The target was a DUF721 domain-containing protein from the FCB group.

Target sequence: MSDKPIRLGDALRTFLEESKVGERLEEATVVPEWAERVGPRIAAVTTPLRVSRGTLLVAVRSSAWMMELRLMEREIVRRLNEGRQRGRIEKIRFVMSDDPHGKGE

Starting nanobody sequence: QVQLQESGGGLVQPGGSLRLSCAASGFTFSDVSMRWYRQAPGEEREFVAFISSSGGRANYADSVKGRFTISRDNGKNTLYLQMNSLKPEDTAVYFCVALFLLEGDSWGQGTQVTVSS

The two are predicted to dock like this:
């Protein structure tokens, strides 16, 4: 067992890294929670893909639904963040689900 | 039709406890996350607590964290809020809420909680 003294800068860096990991872990829980947060009708026409730096990427199955969901974005974000102190979502990027590369441009 | 009926409110002394219930019908309760909100006179509705559809995850407003516990019994289609260490600032009408963004939120009629000596 090695027991070396820890410099103040190292302890601070470790604390900050652990805080960033916690933020990313909480942020990622939005994906499995999507259906519960937006309700069954929106969940039936969407697929949450991933979260990166506060942005949730969501595939949408129809262009009509995409237009409607974009108008609701602020309300959806508010609902996703209820009771969430860490890993809050700032915006949602909606893409059509039939994109063969899975990258919305 | 979605129906939410709160009960269990009343007058309680500071430091006391109260358990609210919400009976739900008209939808598949076990598929839907639930919330409690509250509204004090002259104030906007305030988020209190959230619980996932399975009951496995809960979130709370900072003002009630550690004092309130949200729970659900999916077998009885019932949502609960256990309120401990009640303070005068907890005085409000408490609402049971089911979130249906496209259909509109479904709110109960509310139950009054009054914390006073």
């Amino acid at each position: 067992m090695s027991d070396k003294p820890i410099r103040l800068g190292d302890a601070l860096r470790t604390f900050l890294e652990e805080s960033k990991v916690g933020e990313r872990l909480e942020e990622a829980t939005v994906v499995p929670e999507w259906a519960e947060r937006v309700g069954p009708r929106i969940a039936a026409v969407t697929t949450p893909l991933r979260v990166s730096r506060g942005t949730l990427l969501v595939a949408v199955r129809s262009s009509a639904w995409m237009m409607e969901l974009r108008l609701m974005e602020r309300e959806i974000v508010r609902r996703l963040n209820e009771g969430r102190q860490r890993g809050r979502i700032e915006k949602i990027r909606f893409v059509m689900s039939d994109d063969p590369h899975g990258k919305g441009e | 039709q979605v129906q939410l009926q709160e009960s269990g409110g009343g007058l309680v002394q500071p430091g006391g406890s109260l358990r609210l219930s919400c009976a739900a019908s008209g939808f598949t309760f076990s598929d839907v996350s639930m919330r409690w909100y509250r509204q004090a006179p002259g104030e906007e509705r305030e988020f209190v607590a959230f619980i996932s559809s399975s009951g496995g995850r809960a979130n709370y407003a900072d003002s009630v964290k550690g004092r309130f516990t949200i729970s659900r019994d999916n077998g009885k289609n019932t949502l609960y809020l256990q309120m401990n260490s009640l303070k005068p600032e907890d005085t409000a009408v408490y609402f049971c809420v089911a979130l249906f963004l496209l259909e509109g939120d479904s709110w109960g009629q509310g139950t009054q909680v009054t914390v006073s000596s």

All structures and outcomes here were computed and have not been tested by experiment.

The first candidate carried S52G/L101V, and its predicted affinity worsened. Binder S52 in CDR2 had only grazed target E36, whereas binder L101 in CDR3 had nestled among target V38, I42, M72 and R79. The shorter valine may have underfilled that patch, but no reliable pose emerged to show it.

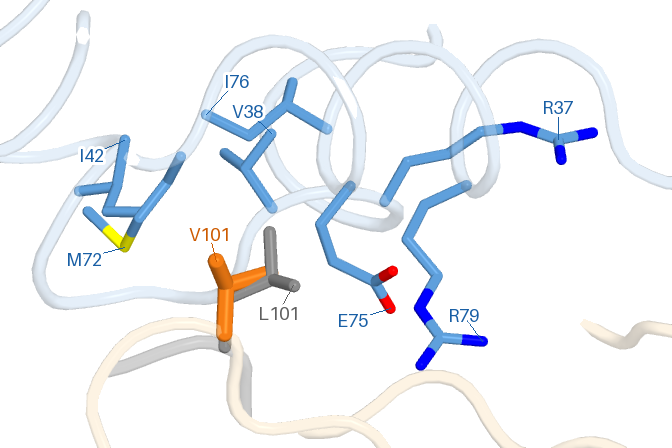
Binder L101V is shown near target V38, I42, M72 and R79, with the old side chain gray, the new one orange and target residues blue. Each close-up shows one of several predicted models, with close polar atoms joined by dashes; the text goes by what most predictions agree on, which may be fewer bonds.

With L102A, the modeled complex seemed more tightly bound. This CDR3 leucine had touched target R41, I42, W65 and M72. Alanine kept only I42 and W65, and binder L101 also lost target M72. Lost contacts do not explain a gain, though a smaller residue may have let the loop settle more easily. This candidate became the template, the design on which further replacements were made.

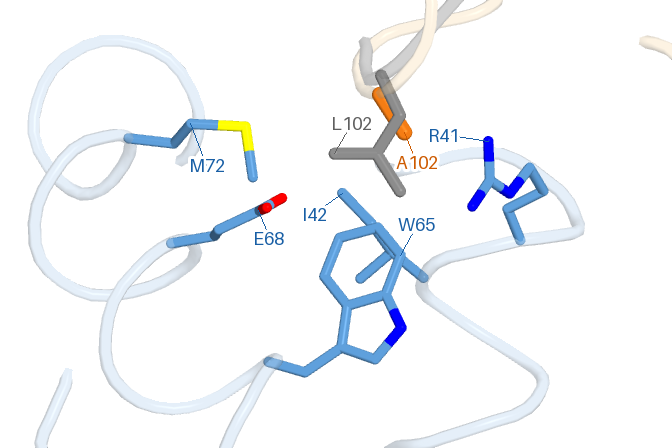
Binder L102A is shown with target R41, I42, W65 and M72.

S33G/N59K probably made a worse binder, by the prediction, and was set aside. In CDR1, glycine gave up serine's hydrogen bond to the backbone of target E36. In CDR2, lysine traded a hydrogen bond to target R37 for a salt bridge with E26, while approaching the target's positive R84. Either replacement could have been responsible.

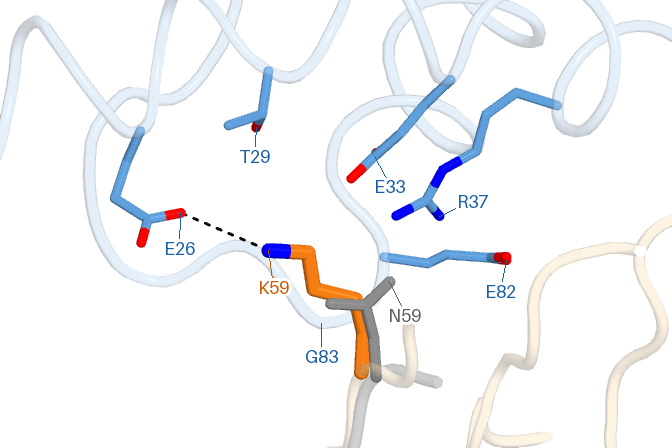
Binder N59K is shown with target E26, E33, R37 and G83.

When S33K/N59Y was modeled, the complex was strongly destabilized. In the template, binder S33 and N59 had hydrogen-bonded to target E36 and R37, respectively. Both new side chains were larger and might have crowded these sites, but the binder could not be placed with confidence.

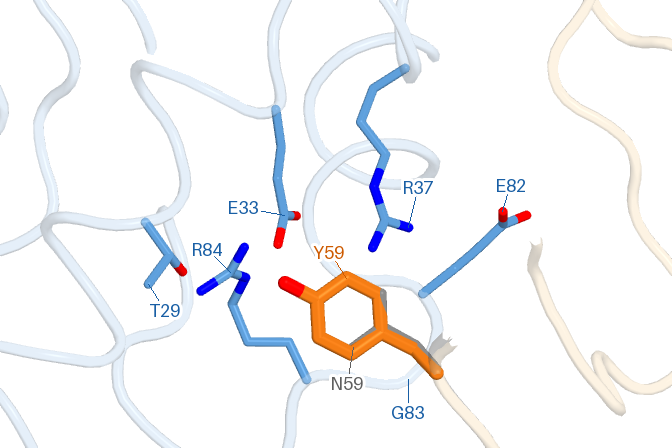
Binder N59Y is overlaid on the template's pose near target E33, R37 and G83.

For S33A/R57G, predicted affinity fell. Alanine still rested against target E36 but lacked the hydroxyl to bond with its backbone. Binder R57 in CDR2 had lain against target E33, where glycine made no lasting contact. Either loss may have mattered, and the template stayed unchanged.

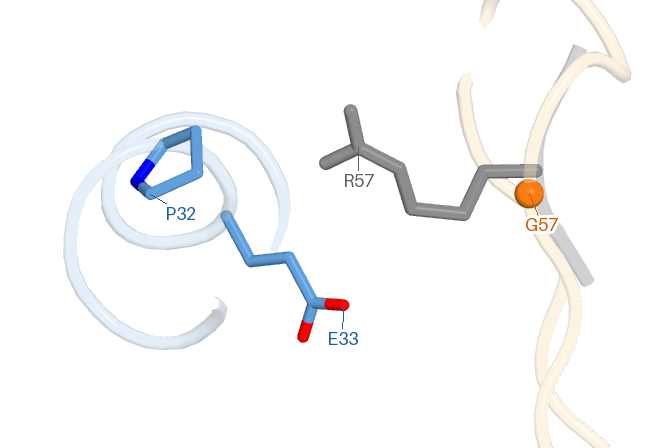
Binder R57G is shown with target P32 and E33.

With N59Y/E103W, the computed complex seemed far more loosely bound. Binder N59 had hydrogen-bonded to target R37, and binder E103 in CDR3 had formed a salt bridge with target R41. Tryptophan could not supply that charge, a plausible cost, although the new contacts remained uncertain.

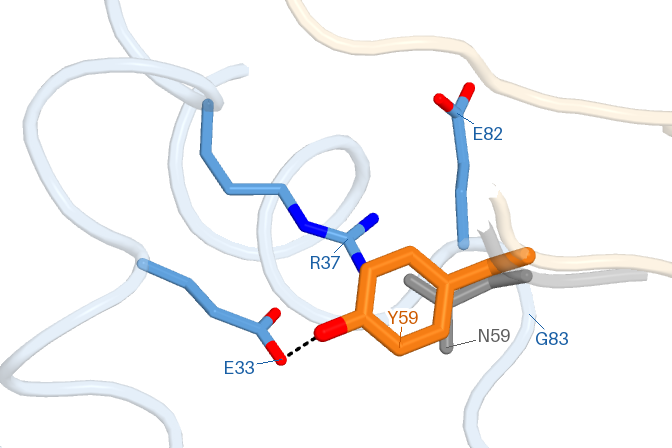
Binder N59Y is shown with target E33, R37, E82 and G83.

The prediction marked S33K/A102W as probably a much worse binder. Both replacements put bulk where small residues had sat, binder S33 against target E36 and binder A102 against target I42 and W65. Crowding was a reasonable inference, with no dependable pose to confirm it.

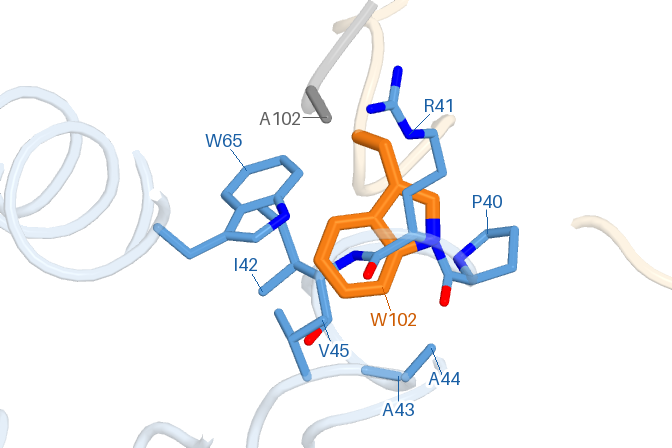
Binder A102W is overlaid on the template's pose near target R41, I42 and W65.

Modeling S33L/D105T greatly destabilized the complex and left its arrangement unresolved. Leucine removed the hydroxyl that had bonded to target E36, and threonine removed the CDR3 charge that had paired with target R79. Any relief of repulsion between binder D105 and target E75 apparently did not compensate.

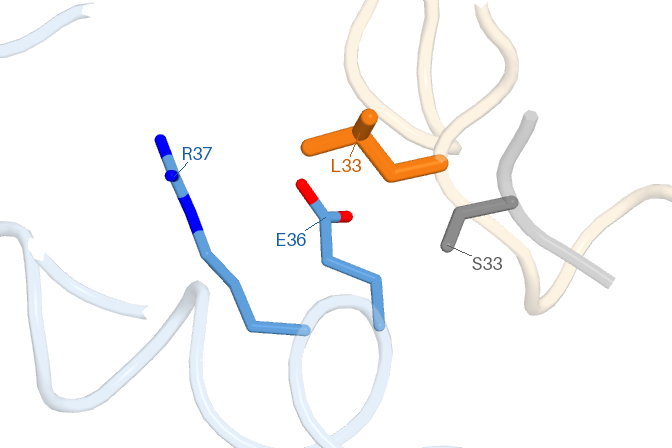
Binder S33L is shown with target E36 and R37.

Next came L101M/D105E, whose expected affinity worsened. Methionine touched the same target residues as leucine: V38, I42, E75, I76 and R79. Glutamate kept the salt bridge to target R79 and stayed near the negative E75, while binder Y37 gained a hydrogen bond to target R79. These contacts did not explain the decline.

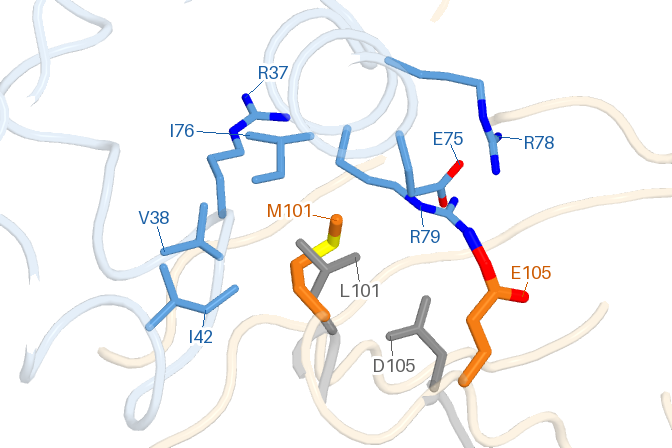
Binder L101M/D105E is shown with target V38, I42, E75, I76 and R79.

With S33G/L99S, the modeled complex seemed more tightly bound. Glycine again lost the hydrogen bond to target E36, and in CDR3 serine exchanged leucine's packing against target R79 for glancing contacts. The gains appeared next door: binder F100 met target P40, while binder L101 regained target M72 and formed a backbone-to-backbone hydrogen bond with target V38. Removing bulk may have let CDR3 sit closer. Both replacements joined L102A in the template.

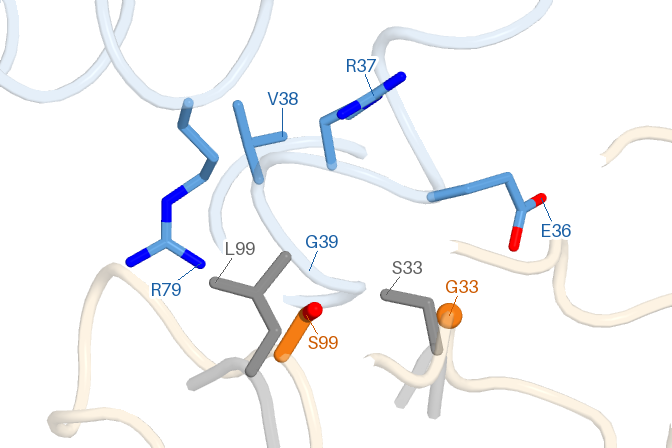
Binder S33G/L99S is shown with target E36, R37, V38 and R79.

N59Y/L101M was computed to be a probably neutral change and was not kept. Tyrosine hydrogen-bonded to target E33 instead of R37 and lay against E33, G83 and R84. Methionine preserved leucine's contacts and added target E75. Tyrosine was therefore tolerable here, so its earlier setbacks may have reflected the accompanying replacements or the older template.

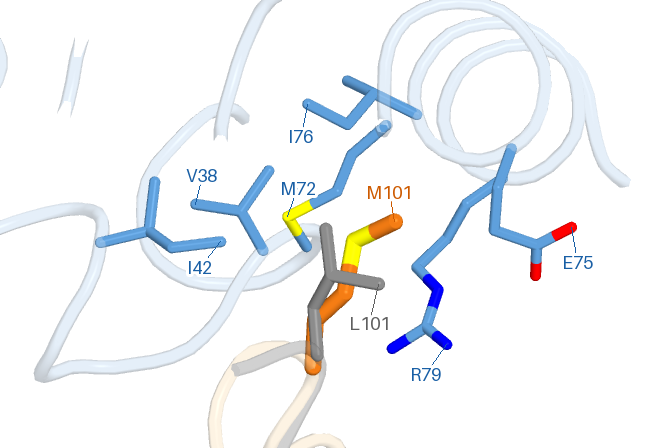
Binder L101M is shown with target V38, I42, M72, E75, I76 and R79.

When G33I was modeled, the complex was sharply destabilized. Glycine had only brushed target E36, and isoleucine yielded no trustworthy pose. Because this replacement came alone, it was the clearest sign that binder position 33 probably had little room for a large side chain.

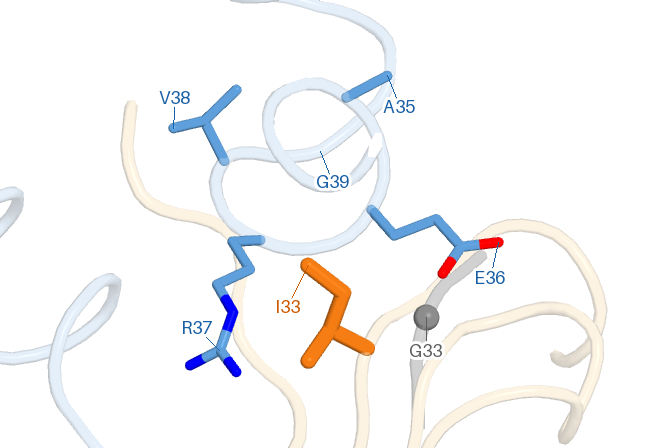
Binder G33I is shown with target E36, R37 and V38.

S99D/F100L lowered the predicted affinity. Aspartate turned serine's light contacts into a salt bridge with target R79, but leucine scarcely reached target P40, where phenylalanine had packed. Binder N59 and Y60 lost their hydrogen bonds to target R37 and Q85, and binder D105 came near the like-charged target E75. The new salt bridge apparently did not offset these wider changes.

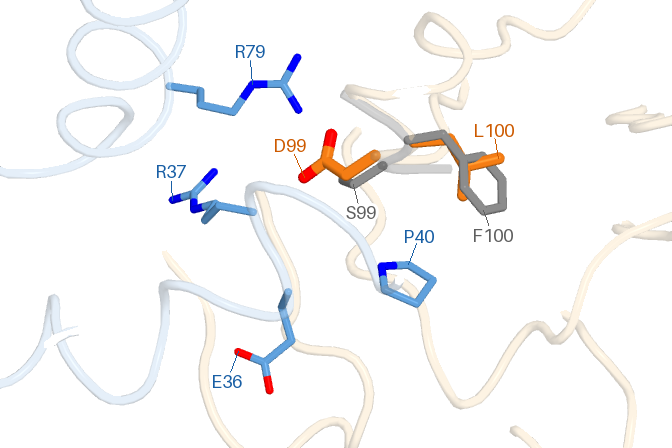
Binder S99D/F100L is shown with target E36, R37, P40 and R79.

With S52R/A102M, the predicted complex seemed much more loosely bound. Arginine kept serine's contact with target E36 and added P32, while methionine added target M72 to alanine's R41, I42 and W65. Binder R35, however, now lay near the positive target R37. Repulsion or crowding may have outweighed the extra packing.

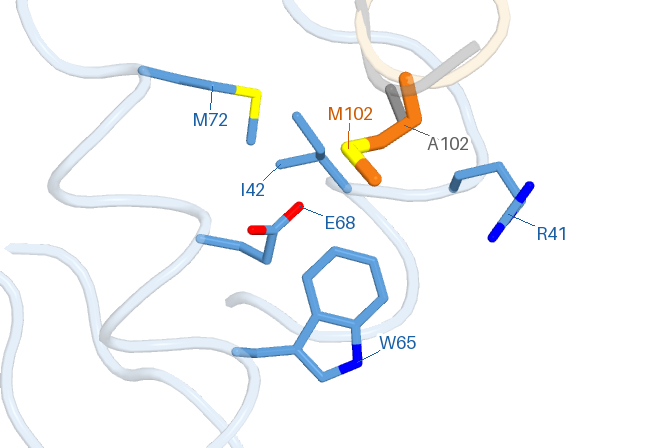
Binder A102M is shown with target R41, I42, W65 and M72.

S53D/A102V was probably a far worse binder, according to the prediction, and had no well-defined pose. Binder S53 in CDR2 had hydrogen-bonded to target E36 through both backbone and side chain, so aspartate there may have been repelled. Branched valine may also have fitted less well than alanine beside target I42 and W65.

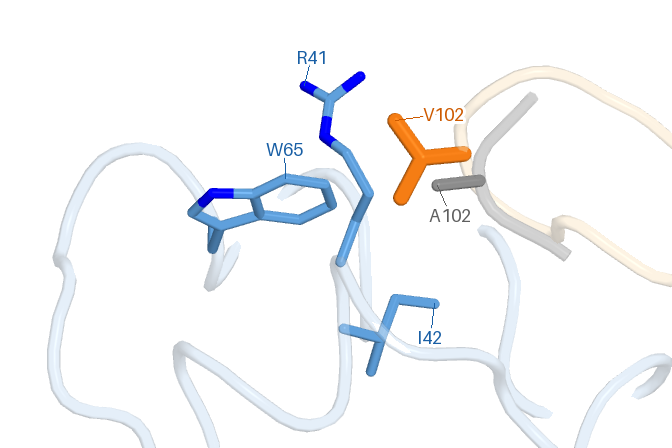
Binder A102V is shown with target R41, I42 and W65.

When N59K/F100R was modeled, the complex was greatly stabilized. Lysine lost the hydrogen bond to target R37 and sat near the positive R84, but formed salt bridges with both target E26 and E33. Arginine only skimmed target V38 and G39, while binder V32 took over phenylalanine's contact with target P40. Binder Y60 lost its bond to target Q85, and binder D105 approached target E75. The earlier N59K candidate had bridged only to target E26, so reaching E33 may have helped, though neither replacement was tested alone. Both entered the template.

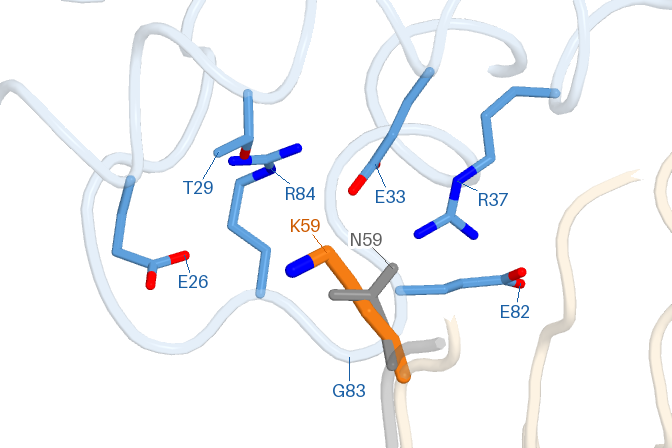
Binder N59K is shown with target E26, E33, R37, G83 and R84.

The best design combined S33G/N59K/L99S/F100R/L102A. It had a confidently modeled interface and was predicted to bind far better than the starting nanobody.

Final sequence: QVQLQESGGGLVQPGGSLRLSCAASGFTFSDVGMRWYRQAPGEEREFVAFISSSGGRAKYADSVKGRFTISRDNGKNTLYLQMNSLKPEDTAVYFCVASRLAEGDSWGQGTQVTVSS

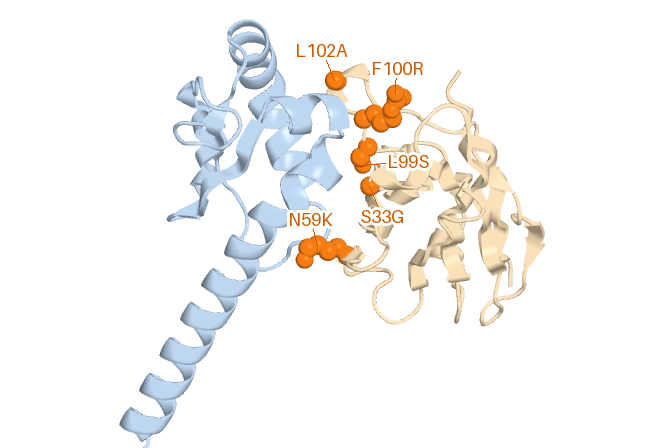
The whole final complex is shown with the target pale blue, the binder pale orange and side chains that differ from the start as orange spheres.

Against this target, the predictions favored a CDR3 with hydrophobic L101 against target V38, I42, M72 and I76, its backbone bonded to V38, and a small A102 beside target I42 and W65. Acidic binder E103 and D105 paired with target R41 and R79. Glycine at binder 33 and serine at 99 were favored together, as were lysine at 59, facing target E26 and E33, and arginine at 100. The best design also kept binder S52 and S53 against target E36, and binder R57 against target E33. Its framework residues R35, Y37 and F47 met target E82 but were never varied.

The predictions most clearly disfavored bulk at binder position 33, and every residue larger than alanine at 102 belonged to a poorer design. Paired replacements also suggested, less certainly, avoiding a shorter side chain at binder 101, an acid at 53, and loss of the negative charge at 103 or 105.